Engineer: The target is a TIR domain-containing protein from Pseudomonadota: MKYTSVINVFISHSWRYSNHYERLAGWLFETQWGNERTSLQFIDKSIPESSPVHSAVNDQELAMAIFQRIDQSDVVVIPTGMYANYSRWIKTEIDGAQAFRRPIVAVDLWGADRKSSIVSKAANEIVGWSGKSVVNSSWRQSGK

The starting antibody Fv, numbered sequentially along its heavy (HC) and light (LC) chains, is: VH: QVQLQQSGPGLVKPSGTLSLTCAVSGASNFGLGYNSWVRQSPGRGLEWIGGIFTMKRAKYSPSLKSRVTMSVDQPKNQFSLHLTSVTAADTAVYYCAREEERGHYWGQGTLVTVSS VL: DIQLTQSPSSLSVSVGDRVTITCRASQAVEDFLAWYQQKPGKAPKLLLYAASNLQSGVPSRFSGSGSGTDFTLTISSLQPEDFATYYCQHDFVSPFFGGGTKVEIK

In silico complex, binder last:
Amino acid sequence: MKYTSVINVFISHSWRYSNHYERLAGWLFETQWGNERTSLQFIDKSIPESSPVHSAVNDQELAMAIFQRIDQSDVVVIPTGMYANYSRWIKTEIDGAQAFRRPIVAVDLWGADRKSSIVSKAANEIVGWSGKSVVNSSWRQSGK
Amino acid sequence: QVQLQQSGPGLVKPSGTLSLTCAVSGASNFGLGYNSWVRQSPGRGLEWIGGIFTMKRAKYSPSLKSRVTMSVDQPKNQFSLHLTSVTAADTAVYYCAREEERGHYWGQGTLVTVSS
Amino acid sequence: DIQLTQSPSSLSVSVGDRVTITCRASQAVEDFLAWYQQKPGKAPKLLLYAASNLQSGVPSRFSGSGSGTDFTLTISSLQPEDFATYYCQHDFVSPFFGGGTKVEIK
């Protein structure tokens, strides 16, 4: 008998607009993972692909949508890197994850000597750009 | 070593369909890569056509999306490009490309000429 | 669409020169910018990704900087094998290539 573990994942909105999102989504949502006892099913709770107004000043509705999606998630996946220190979307996502006590998996896309960032400091786990690593960390952190 | 080998006709009649296939060898897991097509017109720069992970997850250039489809054949480790209703403006060198976790690979390029 | 404008469109340079190529995006693309080198008759070759990170096997004379909208590729001391056309490319919304910069020997 094989158990299905269902893991709700919020992928950072700052990634939503890049082909890196398509790779991550392919790994999590289009590839079968698990072991002999457990089959994994990842559910995408990220903000839909449609592009919101990008102005930080009028993003109150986006912030509420981010909080709502994170509240529906078991794990929050956020990129780490230099731009992450200054992205309002990433800060909102960290705030939401902390407010709802959802674990943060930080993904280091470039493996660079990027020192501290707000994502690196807030993350429960930091993984590199690897489908297996992201999946295993998301499973582990989800508690499922 | 991952290698991409392109195949397909180099001459297509106007209003016809351009069809190219990219065969991937040496990949440790074909299903975990992101596959794309890029073209280059003579004297012009590079133009992204589309990218595909699975048949359920494909993304196409807005300027071409009404005429383009891509497909993946996992058992054969191949992915393909189909561009319909071609005109002389579609004459270009077409490249397949593949991104894996630790590598970025390109095919050899195929000149496709759209001519009567 | 987020457009990329490269400058200059071409350069005539000598071996040993420091070469600087710029790429300007019409909207911010964060760090999602790559640089490619293409020699005649060959497929493009990735040089840098995420604005400043060297791809494996690329010589250290190549470097990149910038974020947001303004990006720079620098070759610190041009070598004979560096004759090529250089392209920037972002993948932020829909991948888009710059128009290219042709580097020719003087």

Analyst: All structures and binding effects here are computed, and only experiments could confirm them.

Engineer: What happens with HC L32R and R57F plus LC Y49S and D91N?

Analyst: The mutant is predicted to be strongly deleterious, and its placement is uncertain. In the parent, HC Leu32 touches target Thr31 and Trp33, while HC Arg57 forms salt bridges with target Glu22 and Glu30. LC Tyr49 grazes target Trp110, and LC Asp91 bonds to target Asn19 through the backbone. Phenylalanine cannot replace those salt bridges, but no single mutation can be blamed.

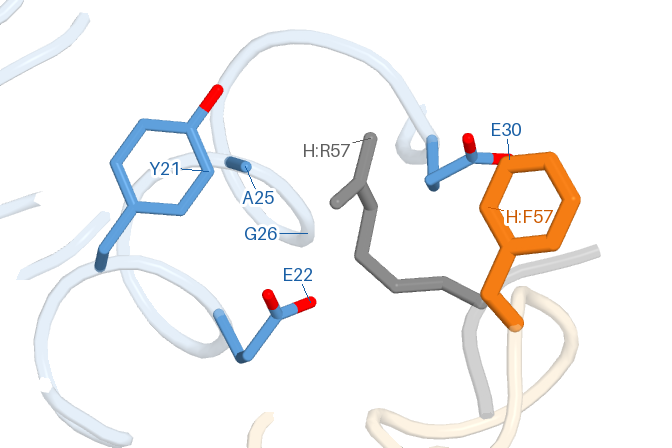
HC R57F is overlaid on the parent's pose near target Glu22 and Glu30, with the old side chain gray, the new one orange and target residues blue. Throughout, dashed lines are the polar contacts of just the one model drawn; the discussion ignores those that don't recur across predictions.

Engineer: And HC L32I and M55K with LC D91N and V93T?

Analyst: This is expected to help, and it becomes the parent. In CDR-H1, HC Ile32 keeps the backbone hydrogen bond to target Trp27 and the contact with Trp33. In CDR-H2, HC Lys55 gains a backbone bond to target Glu30, where methionine had no consistent partner. LC Asn91 and Thr93 lose their predecessors' backbone bonds to target Asn19 and Tyr17. The tighter hold on Glu30 may outweigh those losses.

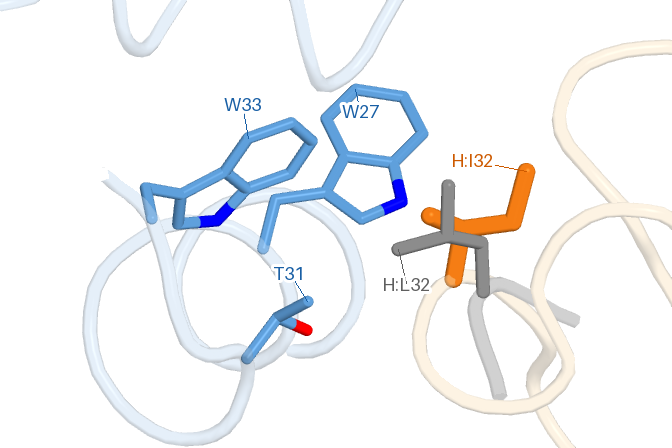
HC L32I is shown with target Trp27, Thr31 and Trp33.

Engineer: What about HC Y34S with LC E30D, S52W and F92Y?

Analyst: It scores far below the parent, with no reliable binding geometry. HC Tyr34 lies against target Arg23, a contact serine may be too small to keep. LC Glu30 and Ser52 hydrogen-bond to target Tyr17 and Arg114 respectively, and LC Phe92 touches target Arg16 and Tyr17. Any of these could suffer.

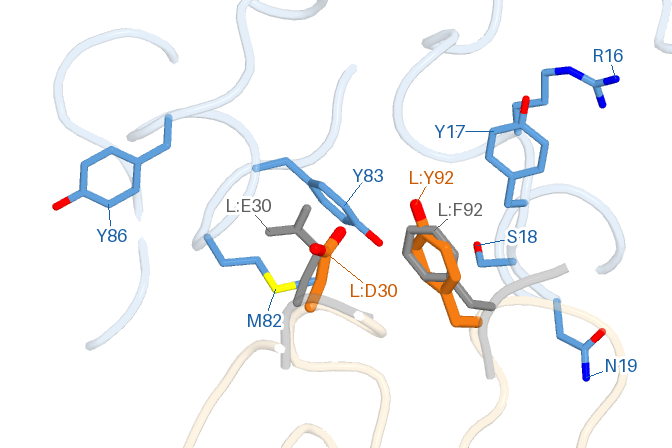
LC E30D and F92Y appear near target Arg16, Tyr17 and Tyr86.

Engineer: How does HC K55A fare alone?

Analyst: It is expected to hurt. The backbone bonds from HC positions 54 and 55 to target Glu30 disappear, although HC Arg57 regains its salt bridge with target Glu22. Alanine has the same backbone groups, so lysine probably acts indirectly, through loop shape or attraction to this acidic patch.

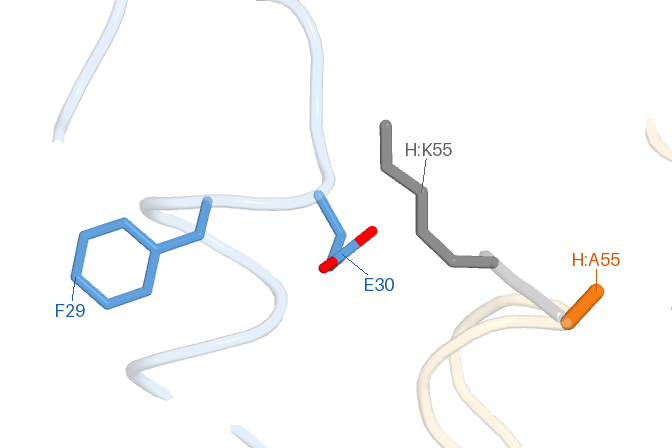
HC K55A is shown beside target Phe29 and Glu30.

Engineer: What does HC E99N do in CDR-H3?

Analyst: A much weaker binder is expected, with no dependable docking arrangement. HC Glu99 forms a salt bridge with Arg23 on a target helix. Asparagine is shorter and uncharged, so losing that pairing is the likely cause.

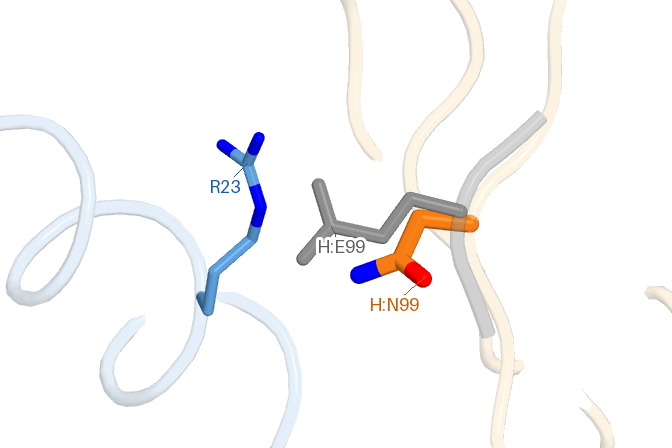
HC E99N is overlaid on the parent's pose near target Arg23.

Engineer: And HC Y34W together with LC F92L?

Analyst: The pair is predicted to be beneficial and is carried forward. HC Trp34 touches target Glu22 as well as Arg23, plausibly because its larger ring covers more of the helix. In CDR-L3, LC Leu92 stays against target Tyr17, leaves Arg16 and adds a backbone bond to Asn19. HC Arg57 recovers its salt bridge with target Glu22, while HC Thr54 and Lys55 lose their backbone bonds to target Glu30. The two mutations' contributions cannot be separated.

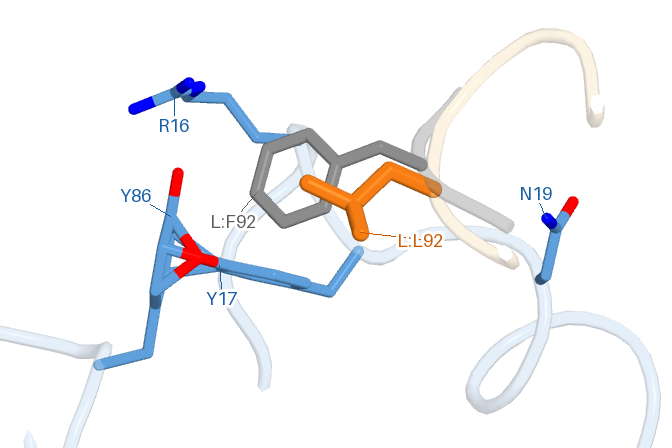
LC F92L is shown with target Arg16, Tyr17 and Asn19.

Engineer: What about HC F53W in CDR-H2?

Analyst: It is predicted to be highly deleterious, leaving the complex poorly defined. HC Phe53 rests against target Gly26 and Trp27. Glycine lets a ring approach the helix closely, and that snug site may not accommodate the larger indole.

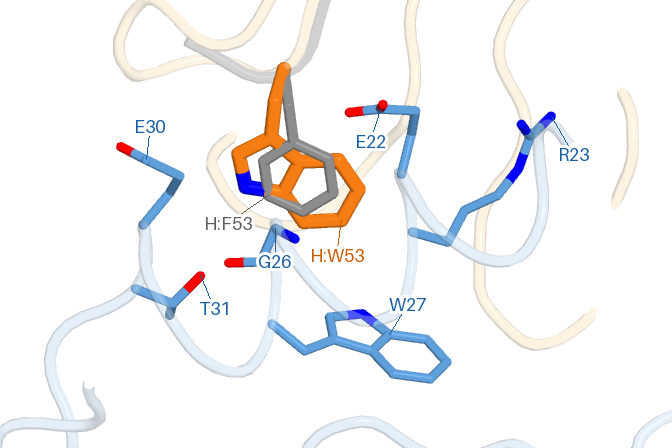
HC F53W appears near target Gly26, Trp27 and Glu30.

Engineer: How do HC R57M and LC F32W compare?

Analyst: Together they score far below the parent. HC Met57 still touches target Ala25 and Glu30 but cannot form arginine's salt bridges with Glu22 and Glu30. LC Trp32 trades phenylalanine's contacts with target His20 and Trp110 for Trp15, Ser18 and Tyr83. HC Arg102 also loses hold of target Leu109 and Trp129. The missing charge, the shifted ring or both could be responsible.

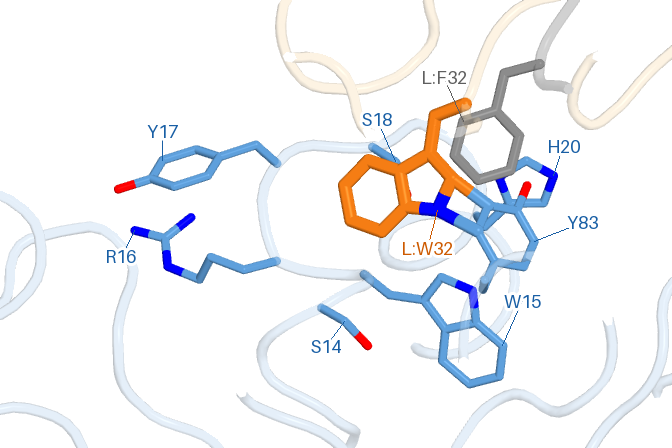
LC F32W is shown with target Trp15, Ser18, His20 and Tyr83.

Engineer: What is the prediction for HC E99Y?

Analyst: It is expected to hurt badly, and no trustworthy arrangement emerges. An aromatic ring can stack against arginine, but here tyrosine apparently cannot substitute for the salt bridge to target Arg23.

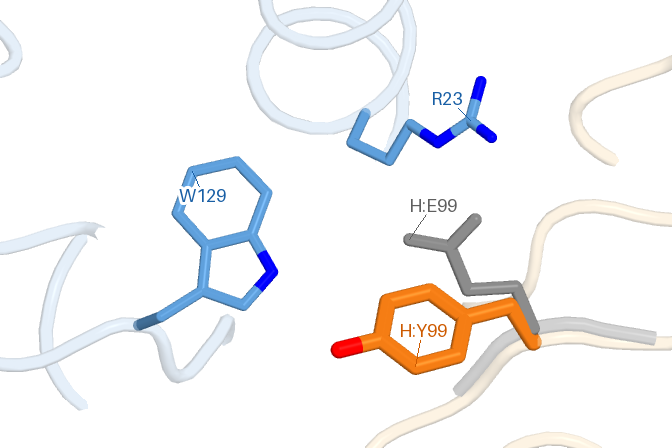
HC E99Y is overlaid on the parent's pose near target Arg23 and Trp129.

Engineer: And HC E99Q with LC D31E?

Analyst: This mutant is expected to be a far weaker binder, its position unresolved. Glutamine keeps glutamate's length but lacks the charge that pairs with target Arg23. That fits the earlier substitutions, although lengthening LC Asp31, which touches target Met82, may also contribute.

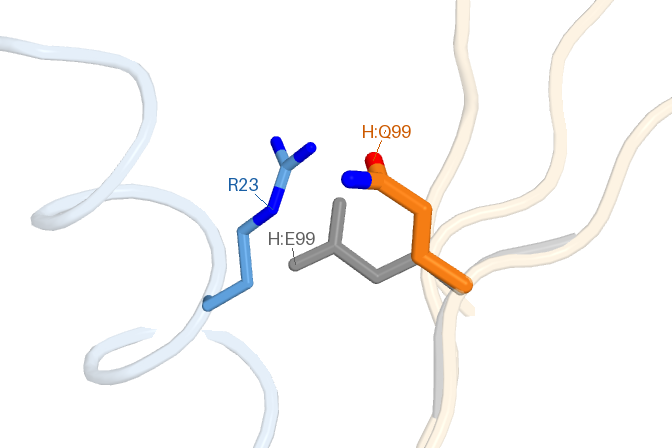
HC E99Q is overlaid on the parent's pose beside target Arg23.

Engineer: What about HC T54D with LC E30D, D31E and L92F?

Analyst: The combination is predicted to be severely deleterious and cannot be placed with confidence. HC Thr54 hydrogen-bonds to target Glu30, which could repel an aspartate. The LC mutations also alter residues touching target Tyr86, Met82 and Tyr17, respectively, so repulsion is only one candidate.

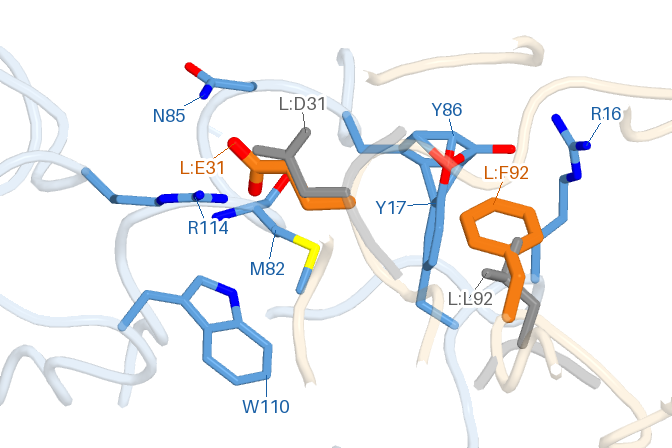
LC L92F and D31E are overlaid on the parent's pose near target Tyr17, Met82 and Tyr86.

Engineer: How does HC E99V score?

Analyst: Far below the parent. HC Val99 touches target Arg23, but the salt bridge is gone. HC Glu101 gains a backbone bond to target Trp129, while LC Asn53 loses its bond to target Arg114. With asparagine, tyrosine and glutamine, this suggests that position 99 needs the negative charge.

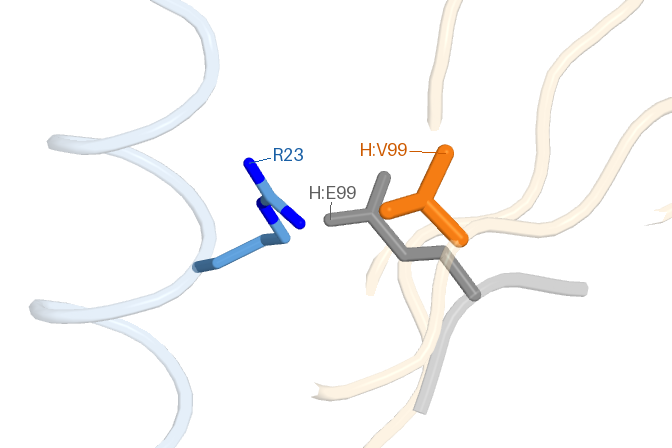
HC E99V is shown beside target Arg23.

Engineer: And LC L92M?

Analyst: It is predicted to be neutral, so leucine stays. Methionine keeps the contact with target Tyr17 and the backbone bond to Asn19, and also touches Ser18. HC Lys59 gains salt bridges to target Glu22 and Glu49, while HC Gly31 loses its bond to target Thr31. Either aliphatic side chain seems to suit position 92.

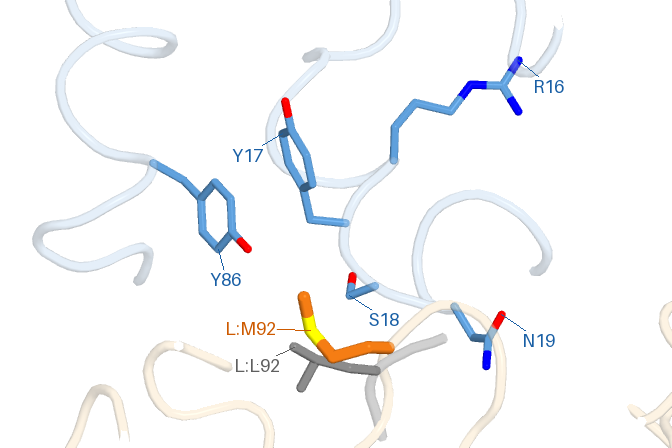
LC L92M appears with target Tyr17, Ser18 and Asn19.

Engineer: What does HC T54L do?

Analyst: It is expected to give a stronger binder and becomes the parent. Leucine lacks threonine's hydroxyl, but still lies against target Glu30 and now bonds to it through the backbone. HC Lys55 and Lys56 gain backbone bonds to the same residue, and HC Phe53 touches it too, although HC Arg57 loses its salt bridge there. Leucine may settle the loop so that its backbone cradles the glutamate.

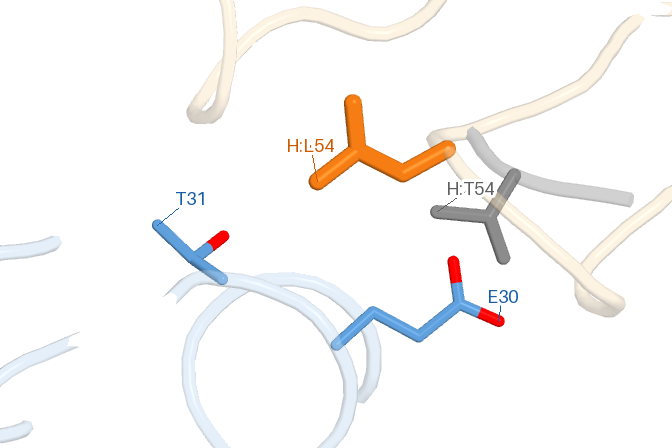
HC T54L is shown beside target Glu30 and Thr31.

Engineer: What about HC I32R and F53N?

Analyst: They are expected to hurt greatly, and the binding mode becomes uncertain. HC Ile32 sits against target Trp27 and Trp33, and HC Phe53 against target Gly26, Trp27 and Glu30. Charged and polar replacements probably suit this largely hydrophobic surface poorly, though neither is tested alone.

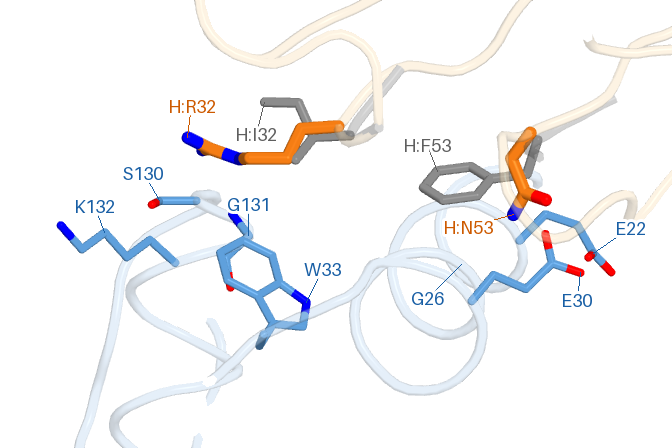
HC I32R and F53N are overlaid on the parent's pose near target Gly26, Glu30 and Trp33.

Engineer: And HC N29L, G31L and E101Q with LC N91T?

Analyst: The mutant scores far below the parent, without a credible docked structure. HC Asn29 only brushes the target, but HC Gly31 bonds through its backbone to target Thr31, and leucine might distort that loop. HC Glu101 bonds to the backbone of target Gly131, and LC Asn91 to that of target Asn19. The contacts do not single out a cause.

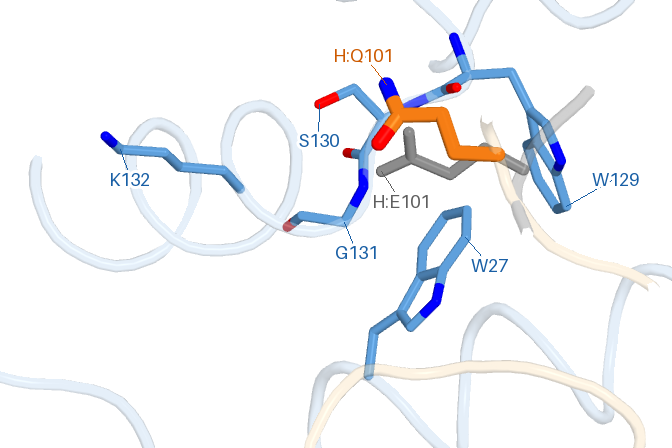
HC E101Q is overlaid on the parent's pose near target Trp27, Ser130 and Gly131.

Engineer: How about HC W34Y with LC E30D, L92F and P95E?

Analyst: A far weaker binder is expected, with an unsettled orientation. This reverses the earlier beneficial pair, which touches target Glu22, Arg23, Ser18 and Asn19. It also shortens LC Glu30 beside target Tyr86 and replaces LC Pro95, which hardly meets the target but may shape CDR-L3. Their separate effects are unknown.

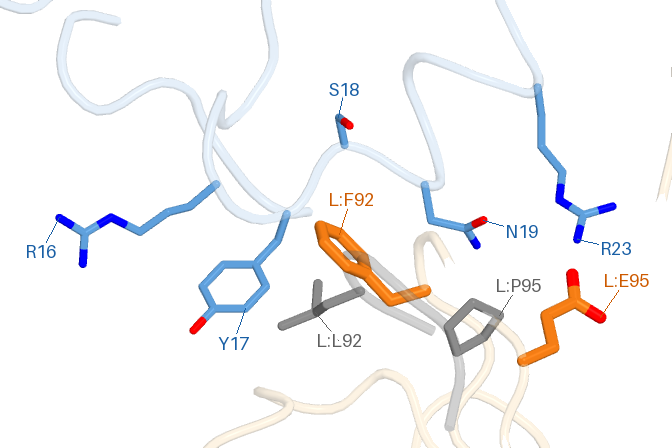
LC L92F and P95E appear near target Ser18, Asn19 and Arg23.

Engineer: Which design comes out best overall?

Analyst: The one carrying HC L32I, Y34W, T54L and M55K with LC D91N, F92L and V93T. It scores far above the start, and its interface is predicted with confidence. Its sequence is: VH: QVQLQQSGPGLVKPSGTLSLTCAVSGASNFGIGWNSWVRQSPGRGLEWIGGIFLKKRAKYSPSLKSRVTMSVDQPKNQFSLHLTSVTAADTAVYYCAREEERGHYWGQGTLVTVSS VL: DIQLTQSPSSLSVSVGDRVTITCRASQAVEDFLAWYQQKPGKAPKLLLYAASNLQSGVPSRFSGSGSGTDFTLTISSLQPEDFATYYCQHNLTSPFFGGGTKVEIK

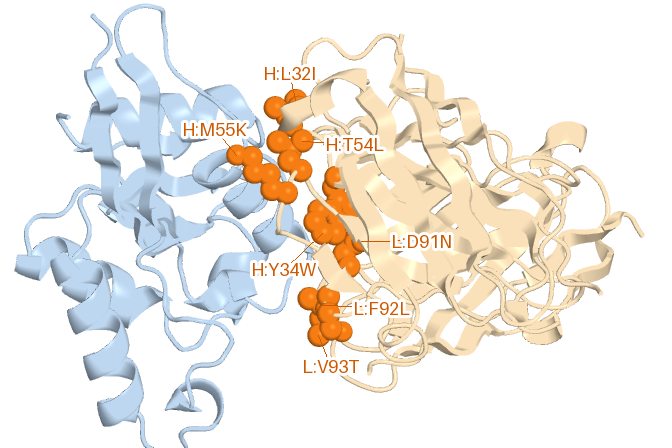
The final complex shows the target in pale blue, the binder in pale orange and the side chains that differ from the start as orange spheres.

Engineer: What does this target want from a binder?

Analyst: The predictions most clearly favor glutamate at HC 99, paired with target Arg23, and phenylalanine at HC 53, against target Gly26 and Trp27. They also favor a CDR-H2 backbone wrapped around target Glu30, with leucine at HC 54 and lysine at HC 55.

Evidence from combined mutations is less direct, but supports isoleucine at HC 32 against the target's tryptophans, tryptophan at HC 34 over the helix, and arginine at HC 57 facing target Glu22. The best model also has LC Phe32 among the target's aromatic residues and the CDR-L3 backbone bonded to target Tyr17 and Asn19, with leucine and methionine scoring alike at LC 92.

The predictions argue against removing the charge at HC 99, enlarging the ring at HC 53 or trimming HC 55 to alanine. More tentatively, they disfavor arginine at HC 32, an uncharged residue at HC 57 and an acidic one at HC 54.